A strand in a protein sheet can offer backbone hydrogen bonds to a partner, but a binder that takes them up must also suit the side chains all around. Our target, a transposase IS200-like domain-containing protein from an Ignavibacteria bacterium, poses this problem: its site combines strands bearing aromatic and aliphatic groups with nearby acidic residues in helices.

The target sequence: MTTRKLQPNTNTFYFITFTCYEWISLFEITNLYNYIYECFDHLELQRIYNCGYVIMPNHLHMLVYMAHTERTINKIIGESKRFMAYEIVNRLKKLSRFDLLNVLGESVTQHERRRSTMYLDHRKTLKK

We start from this 63-residue minibinder: MRRYADSRFEAEQLPNGRYEFALDVFDEDGELIYPLRTEMRRGMTAEQAREILEIMLELLESQ

In silico complex, binder last:
């Protein structure tokens, strides 16, 4: 048992937005829509239940309820963000969109090389 | 001033076989602003689904 107890903010609603880098319509370009639904299913396995959503070509919004779990919302959502980013890159390679791969690669700075680069940004808001 | 002028509420089946309630929200020019969606779940009525999607619309408009 650790010497410090972490208390995730669970049993509450979150309003979550994923935004594509520079508002590029990456979801549309890569036709990622079915993969996003799979990400919703995975979130529910992690006890984050989708109440409603909007998928736009370059961003998505979700209203979710997070039931009690030992993991934090940031870690679980961060995983979904990485999965989507990886799949976007994979599809851009298959589409031979090296122009976009270069743009996305240029978003990485020296200090970010040691971390997974996420091509999506997210914002969360606690909702009553 | 509200951002939307009209809306349409329907039940839809997606190509992947999922069933959803859809609230499509349009601006004054008839352009789709928000394709709001919620999955059909056992025990959910159309009225409950519409209420959920209208709450989400309010959250979007408050951003």
């Amino acid at each position: 048992m650790t010497t410090r107890k972490l208390q995730p903010n669970t049993n509450t609603f979150y309003f979550i937005t994923f935004t594509c880098y520079e508002w590029i319509s990456l979801f549309e370009i890569t036709n990622l829509y079915n993969y996003i639904y799979e990400c919703f299913d995975h979130l529910e396995l992690q006890r984050i239940y989708n109440c409603g959503y909007v998928i736009m070509p370059n961003h998505l919004h979700m209203l979710v309820y997070m039931a009690h779990t030992e993991r934090t919302i940031n870690k679980i959502i961060g995983e979904s963000k990485r999965f989507m980013a990886y799949e976007i890159v994979n599809r851009l390679k298959k589409l031979s969109r090296f122009d976009l791969l270069n743009v996305l690669g240029e978003s990485v700075t020296q200090h970010e090389r040691r971390r997974s680069t996420m091509y999506l940004d997210h914002r969360k808001t606690l909702k009553k | 001033m509200r951002r939307y002028a009209d809306s349409r509420f329907e039940a839809e089946q997606l190509p992947n076989g999922r069933y959803e309630f859809a609230l499509d929200v349009f601006d004054e020019d008839g352009e789709l602003i928000y394709p709001l969606r919620t999955e059909m779940r056992r025990g959910m009525t159309a009225e409950q689904a519409r209420e959920i999607l209208e709450i989400m619309l309010e959250l979007l408009e408050s951003q």

All structures and binding effects here come from computation, and none has been checked by experiment.

In the starting model, the binder's third strand, around positions 35 to 38, runs along target C51 to V54. Binder arginines R18 and R41 form salt bridges with target D41 and E44, respectively, while the binder's helix rests against target F15, H61 and L63. Each trial makes replacements in the binder and is compared with the working design, the best one so far.

## Trial 1: Two methionines

M40R/M56V gives a large predicted loss. Binder M40, in a loop, has no persistent contact with the target, whereas helix residue M56 spreads across target F15, G52, Y53, H61 and M62. The variant has no reliable bound model, so we cannot tell whether the added charge or the shorter helix side chain is responsible.

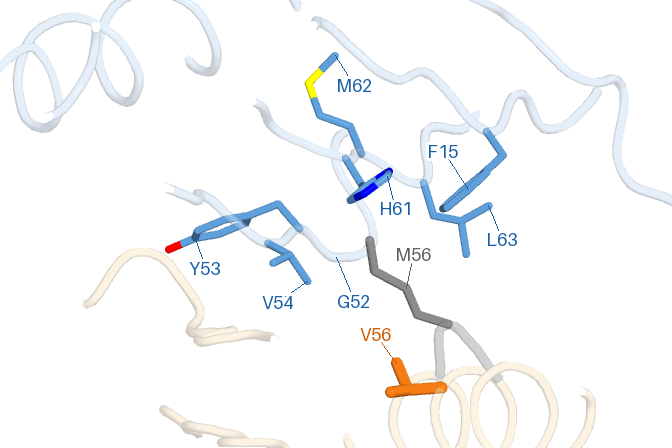
M56V is overlaid on the earlier pose near target F15, G52 and H61, with the old side chain gray, the new one orange and target residues blue. Throughout, dashed lines are the polar contacts of just the one model drawn; the text goes by what most predictions agree on, which may be fewer bonds.

## Trial 2: Loop and helix

R41I/L59H is strongly disfavored by the calculation. Binder R41 pairs with target E44 and hydrogen-bonds to the target's N50 backbone; isoleucine can do neither. On the helix, the more polar histidine keeps the leucine's contact with target F15 but loses L63. Binder R18 also loses its salt bridge, suggesting that the disturbance spreads.

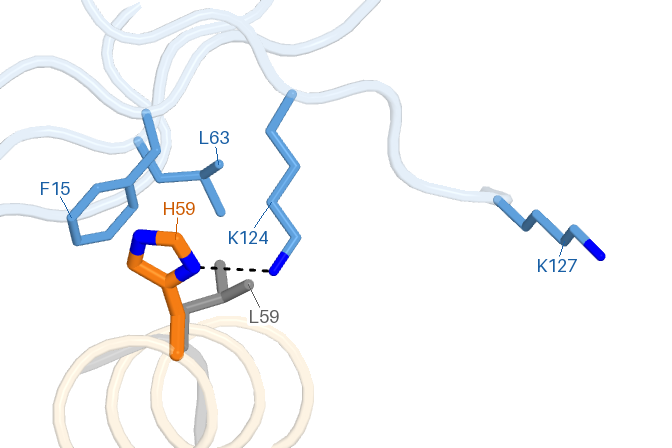
L59H is shown with target F15 and L63.

## Trial 3: Leucine to phenylalanine

L14F/L36F is predicted to weaken binding. In the binder's first strand, L14 lies against target Y37, a contact the phenylalanine fails to hold. Binder F36 still meets target V54, but the R18 salt bridge disappears. The bulkier rings may prevent the binder's sheet from settling as before.

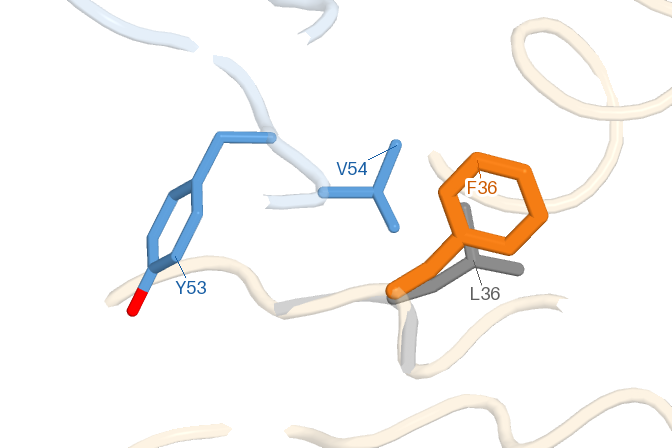
L36F is shown with target Y53 and V54.

## Trial 4: Positions 36 and 60

With L36A/L60E, the predicted loss is large. Alanine only grazes target V54, which the leucine covered. Glutamate on the helix gains a hydrogen bond to target H61 but gives up packing on F15, and binder L14 and R18 lose their partners too. A polar bond seems poor compensation for this much nonpolar contact.

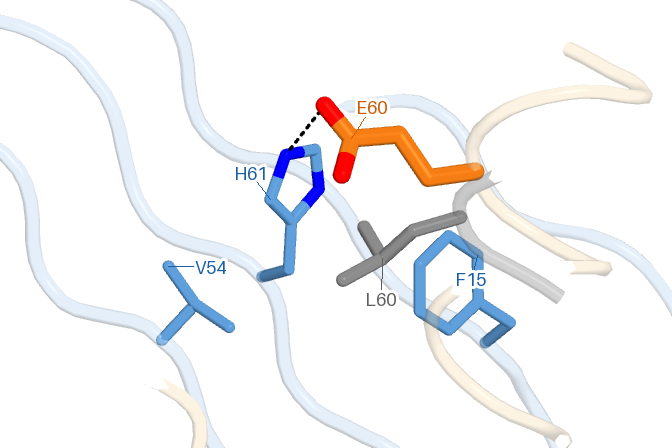
L60E is shown with target F15, V54 and H61.

## Trial 5: Strand and helix

R37E/L59F is predicted to weaken binding substantially. Binder position 37 keeps its backbone hydrogen bond with target Y53 and adds another through the glutamate, while F59 reaches target K127 as well as F15 and L63. Against that, binder E20 no longer packs on target Y53, nor binder P35 on target M56. Reversing a charge near an acidic surface may be costly, though the contacts alone do not explain so large a drop.

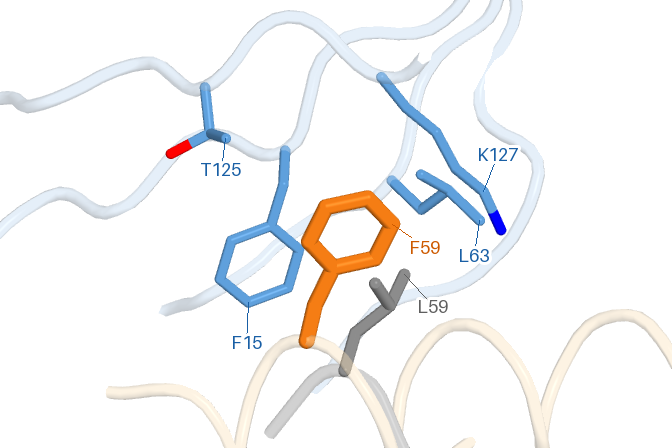
L59F is shown with target F15, L63 and K127.

## Trial 6: Branched side chains

L36I/M56V gives a predicted gain. Isoleucine keeps the contact with target V54, and its branching near the backbone generally suits a strand. Valine covers less than methionine did, touching target G52 and L63, while binder Q63 gains a hydrogen bond to target R123. Perhaps the smaller residue lets the helix settle differently.

Since M56V also appeared in trial 1, the loss there probably involves M40R, unless valine needs I36 alongside it. We carry L36I/M56V forward as the working design.

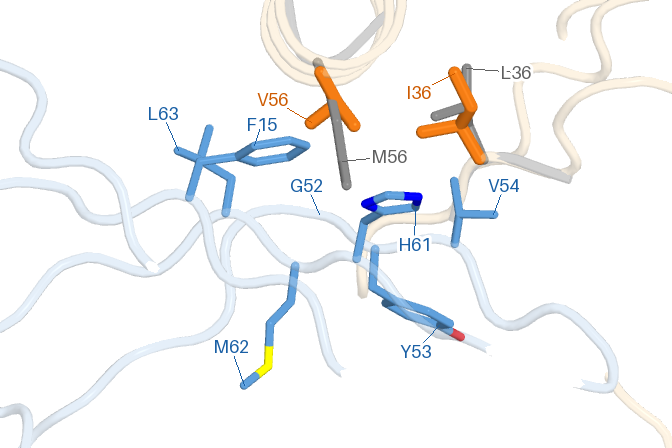
L36I and M56V are shown with target V54, G52 and L63.

## Trial 7: Along the third strand

The calculation disfavors P35A/T38R. Binder P35 nestles against target V54 and M56, where alanine makes little contact. Arginine keeps the threonine's hydrogen bond to the target C51 backbone and adds one to N50, but binder R41 loses its own bond there. The two arginines may compete, and the binder's Q63 link to target R123 also goes.

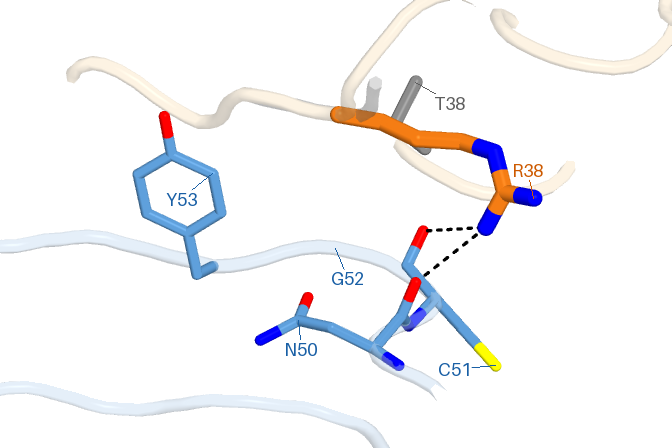
T38R is shown with target N50 and C51.

## Trial 8: Two arginines

A large predicted loss follows R18E/R37N. In the working design, R18 on the second strand both lies against target Y37 and pairs with target D41. Glutamate does neither and would be expected to repel that aspartate. Binder N37 preserves the contacts with target Y53, but the salt bridge from binder R41 to target E44 breaks. Removing positive charge plausibly leaves a poor match for this acidic patch.

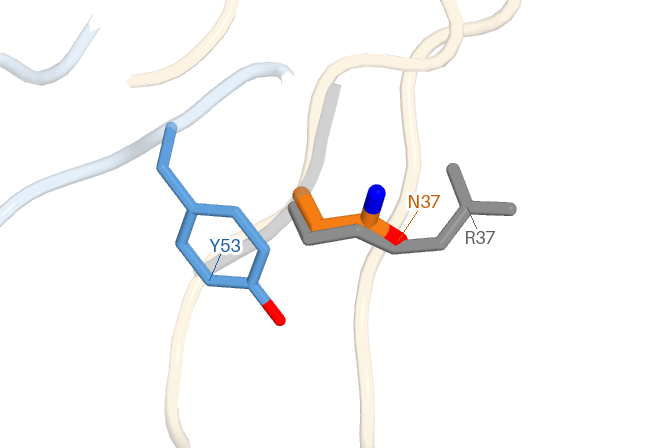
R37N is shown with target Y53.

## Trial 9: Charges to amides

E20Q/R41Q is predicted to weaken binding. On the second strand, Q20 keeps the glutamate's hydrogen bond to target Y53, though not its packing. Binder Q41 holds neither target E44 nor the N50 backbone. That is the larger change in contacts and, echoing trial 2, the likelier cause.

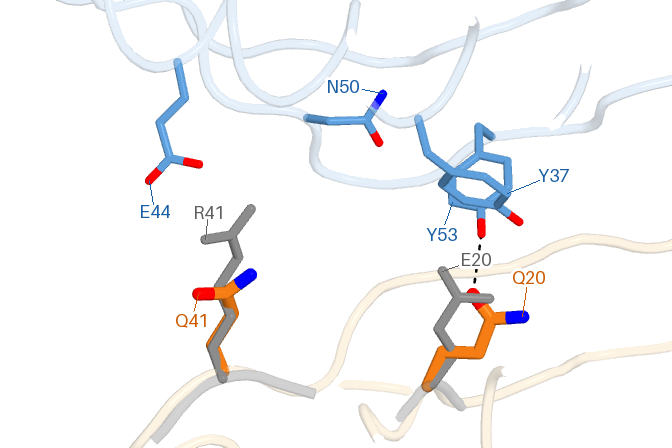
E20Q and R41Q are shown with target Y53, E44 and N50.

## Trial 10: Added bulk

P35F/V56L is heavily disfavored by the calculation. Binder P35 fits against target V54 and M56, and binder V56 against target G52 and L63; with both enlarged, no dependable pose emerges. The original methionine fitted at binder position 56, so size there is an incomplete explanation, and exchanging proline for a large ring may be the greater disturbance.

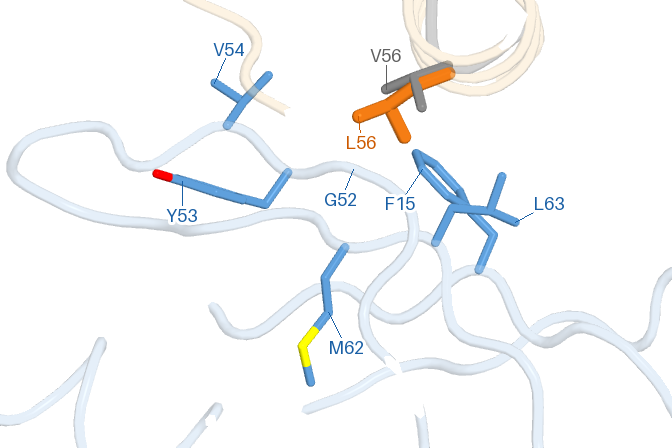
V56L is overlaid on the earlier pose near target G52 and L63.

## Trial 11: Positions 20 and 40

E20V/M40Q is predicted to strengthen binding. Valine gives up the glutamate's hydrogen bond and packing with target Y53, and binder position 40 has no lasting contact before or after. The contacts therefore do not explain the gain. Removing an acid near an acidic surface could help, as could placing valine in a strand or a polar residue in a loop. Both replacements join the working design.

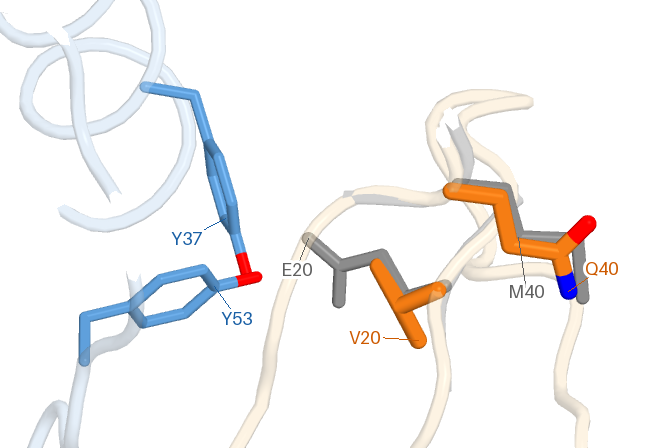
E20V and M40Q are shown with target Y37 and Y53.

## Trial 12: Positions 33 and 37

I33V/R37M leaves predicted binding essentially unchanged. At position 33, either binder residue only brushes target M56. Methionine reproduces the arginine's backbone bond and packing with target Y53, suggesting that a long side chain can serve here without a positive charge. The working design keeps I33 and R37.

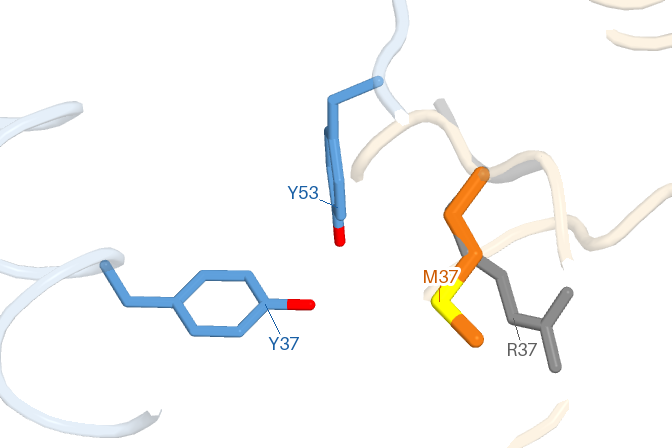
R37M is shown with target Y37 and Y53.

## Trial 13: From strand into loop

For T38S/R41W, the calculation gives a large loss. Serine retains the hydroxyl with which binder T38 can bond to the target C51 backbone, but tryptophan cannot replace the salt bridge from binder R41 to target E44. That makes R41W the stronger suspect, although the variant's pose is too uncertain to show what happens.

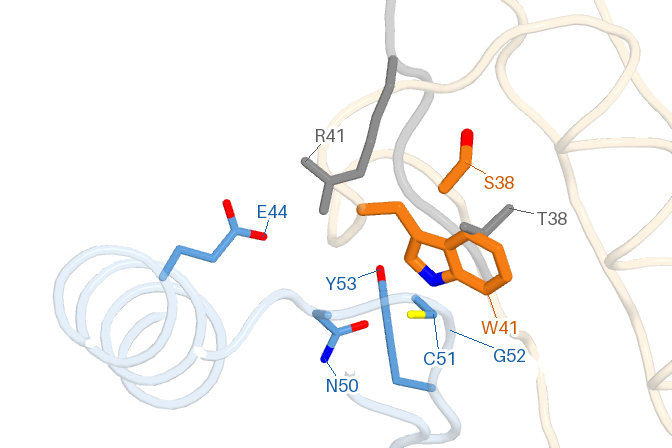
T38S and R41W are overlaid on the earlier pose near target E44, N50 and C51.

## Trial 14: Small polar residues

R18N/I36S is predicted to weaken binding greatly. Asparagine lacks the reach and charge that binder R18 brings to target Y37 and D41, and serine offers little nonpolar surface for target V54. Either could matter, and no trustworthy complex is available to inspect.

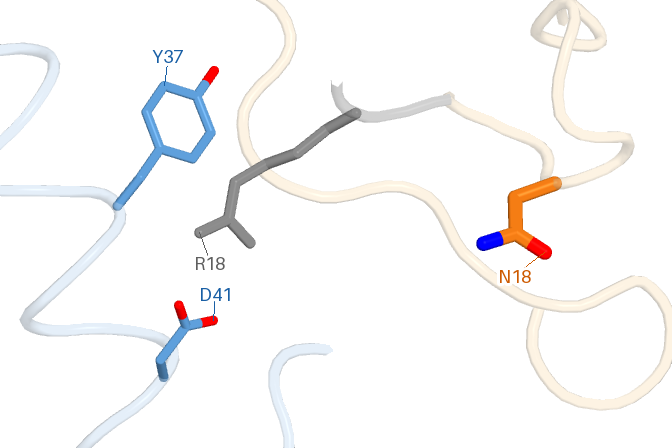
R18N is overlaid on the earlier pose near target Y37 and D41.

## Trial 15: Positions 37 and 41

R37V/R41H produces a large predicted loss. Valine maintains the backbone bond and packing with target Y53, but histidine only skims target N50 and forms no salt bridge. Binder L14 and R18 also lose their hold on the target. Intact strand pairing is apparently insufficient when the flanking contacts go.

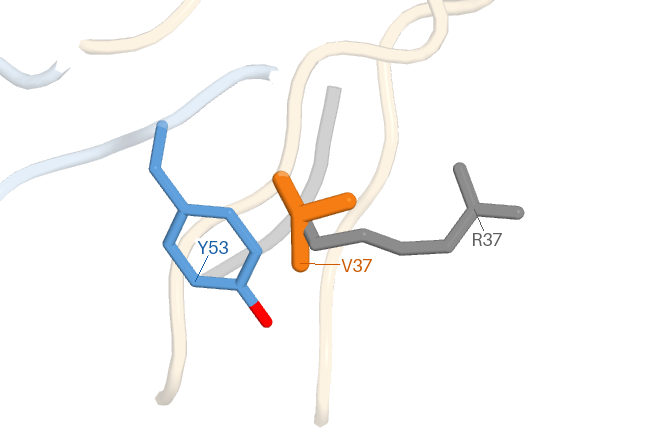
R37V is shown with target Y53.

## Trial 16: Helix and terminus

The calculation strongly disfavors I52V/Q63E. Valine on the helix still meets target C51. The terminal glutamate, however, loses the glutamine's packing on target F15 and its bond to R123, although an acid might seem a natural partner for arginine. The binder shifts, bringing its E39 against target N50 and C51 while L14 and R18 disengage. These chemically modest replacements seem to alter how the whole binder sits.

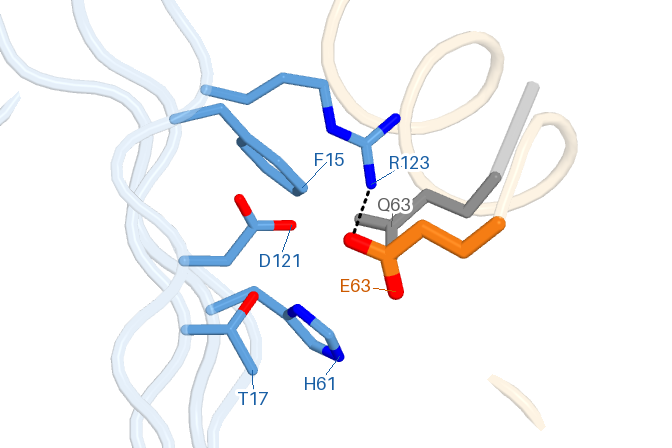
Q63E is shown with target F15, T17, H61 and R123.

## Trial 17: Nonpolar exchanges

L14F/L60I gives a predicted loss. This time binder F14 stays against target Y37, and I60 adds target V54 to the leucine's partners, F15 and H61. The contacts offer no clear explanation. Isoleucine is generally less suited to a helix, and L14F was also part of the loss in trial 3.

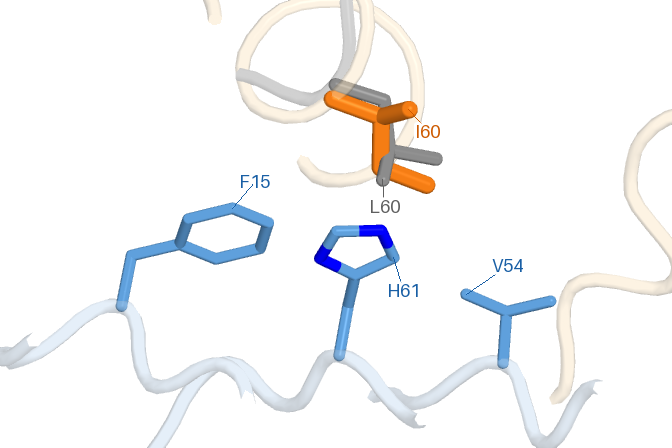
L60I is shown with target F15, V54 and H61.

## What the target asks of a binder

The best design overall comes from trial 11 and carries E20V/L36I/M40Q/M56V, with a large predicted gain over the start and a confidently modeled interface.

Its sequence: MRRYADSRFEAEQLPNGRYVFALDVFDEDGELIYPIRTEQRRGMTAEQAREILEIVLELLESQ

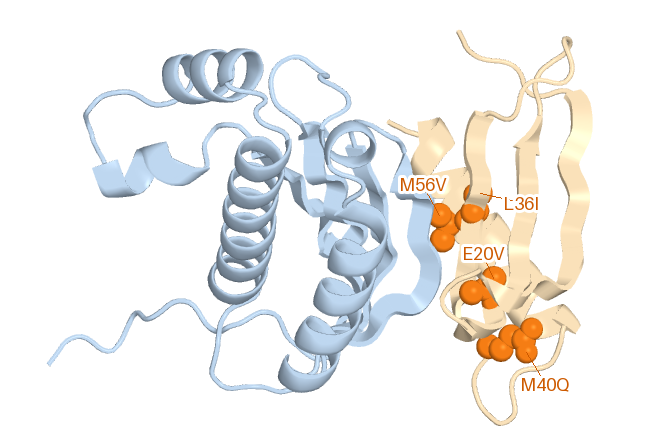
The final complex shows the target in pale blue, the binder in pale orange and side chains that differ from the start as orange spheres.

Because replacements came in pairs, individual preferences remain inferences. The predictions favor a binder strand paired with target Y53 through the backbone at position 37, where arginine or methionine appears suitable. Beside it, they favor compact P35 and aliphatic I36 against target V54, and T38 bonding to the target C51 backbone.

Toward the target's acidic patch, they favor binder R18 for target D41 and binder R41 for target E44; every variant lacking either is predicted to bind more weakly. Binder L14 supplies nonpolar contact with target Y37, while uncharged V20 and Q40 are favored together despite scarcely touching the target.

On the binder's helix, the predictions favor aliphatic residues: I52 against target C51, V56 against G52 and L63, and L59 and L60 over F15, followed by a neutral Q63 reaching target R123. They argue against new acids at the interface, small or polar residues on the nonpolar patches, and larger aromatic rings in place of the binder's leucines or P35.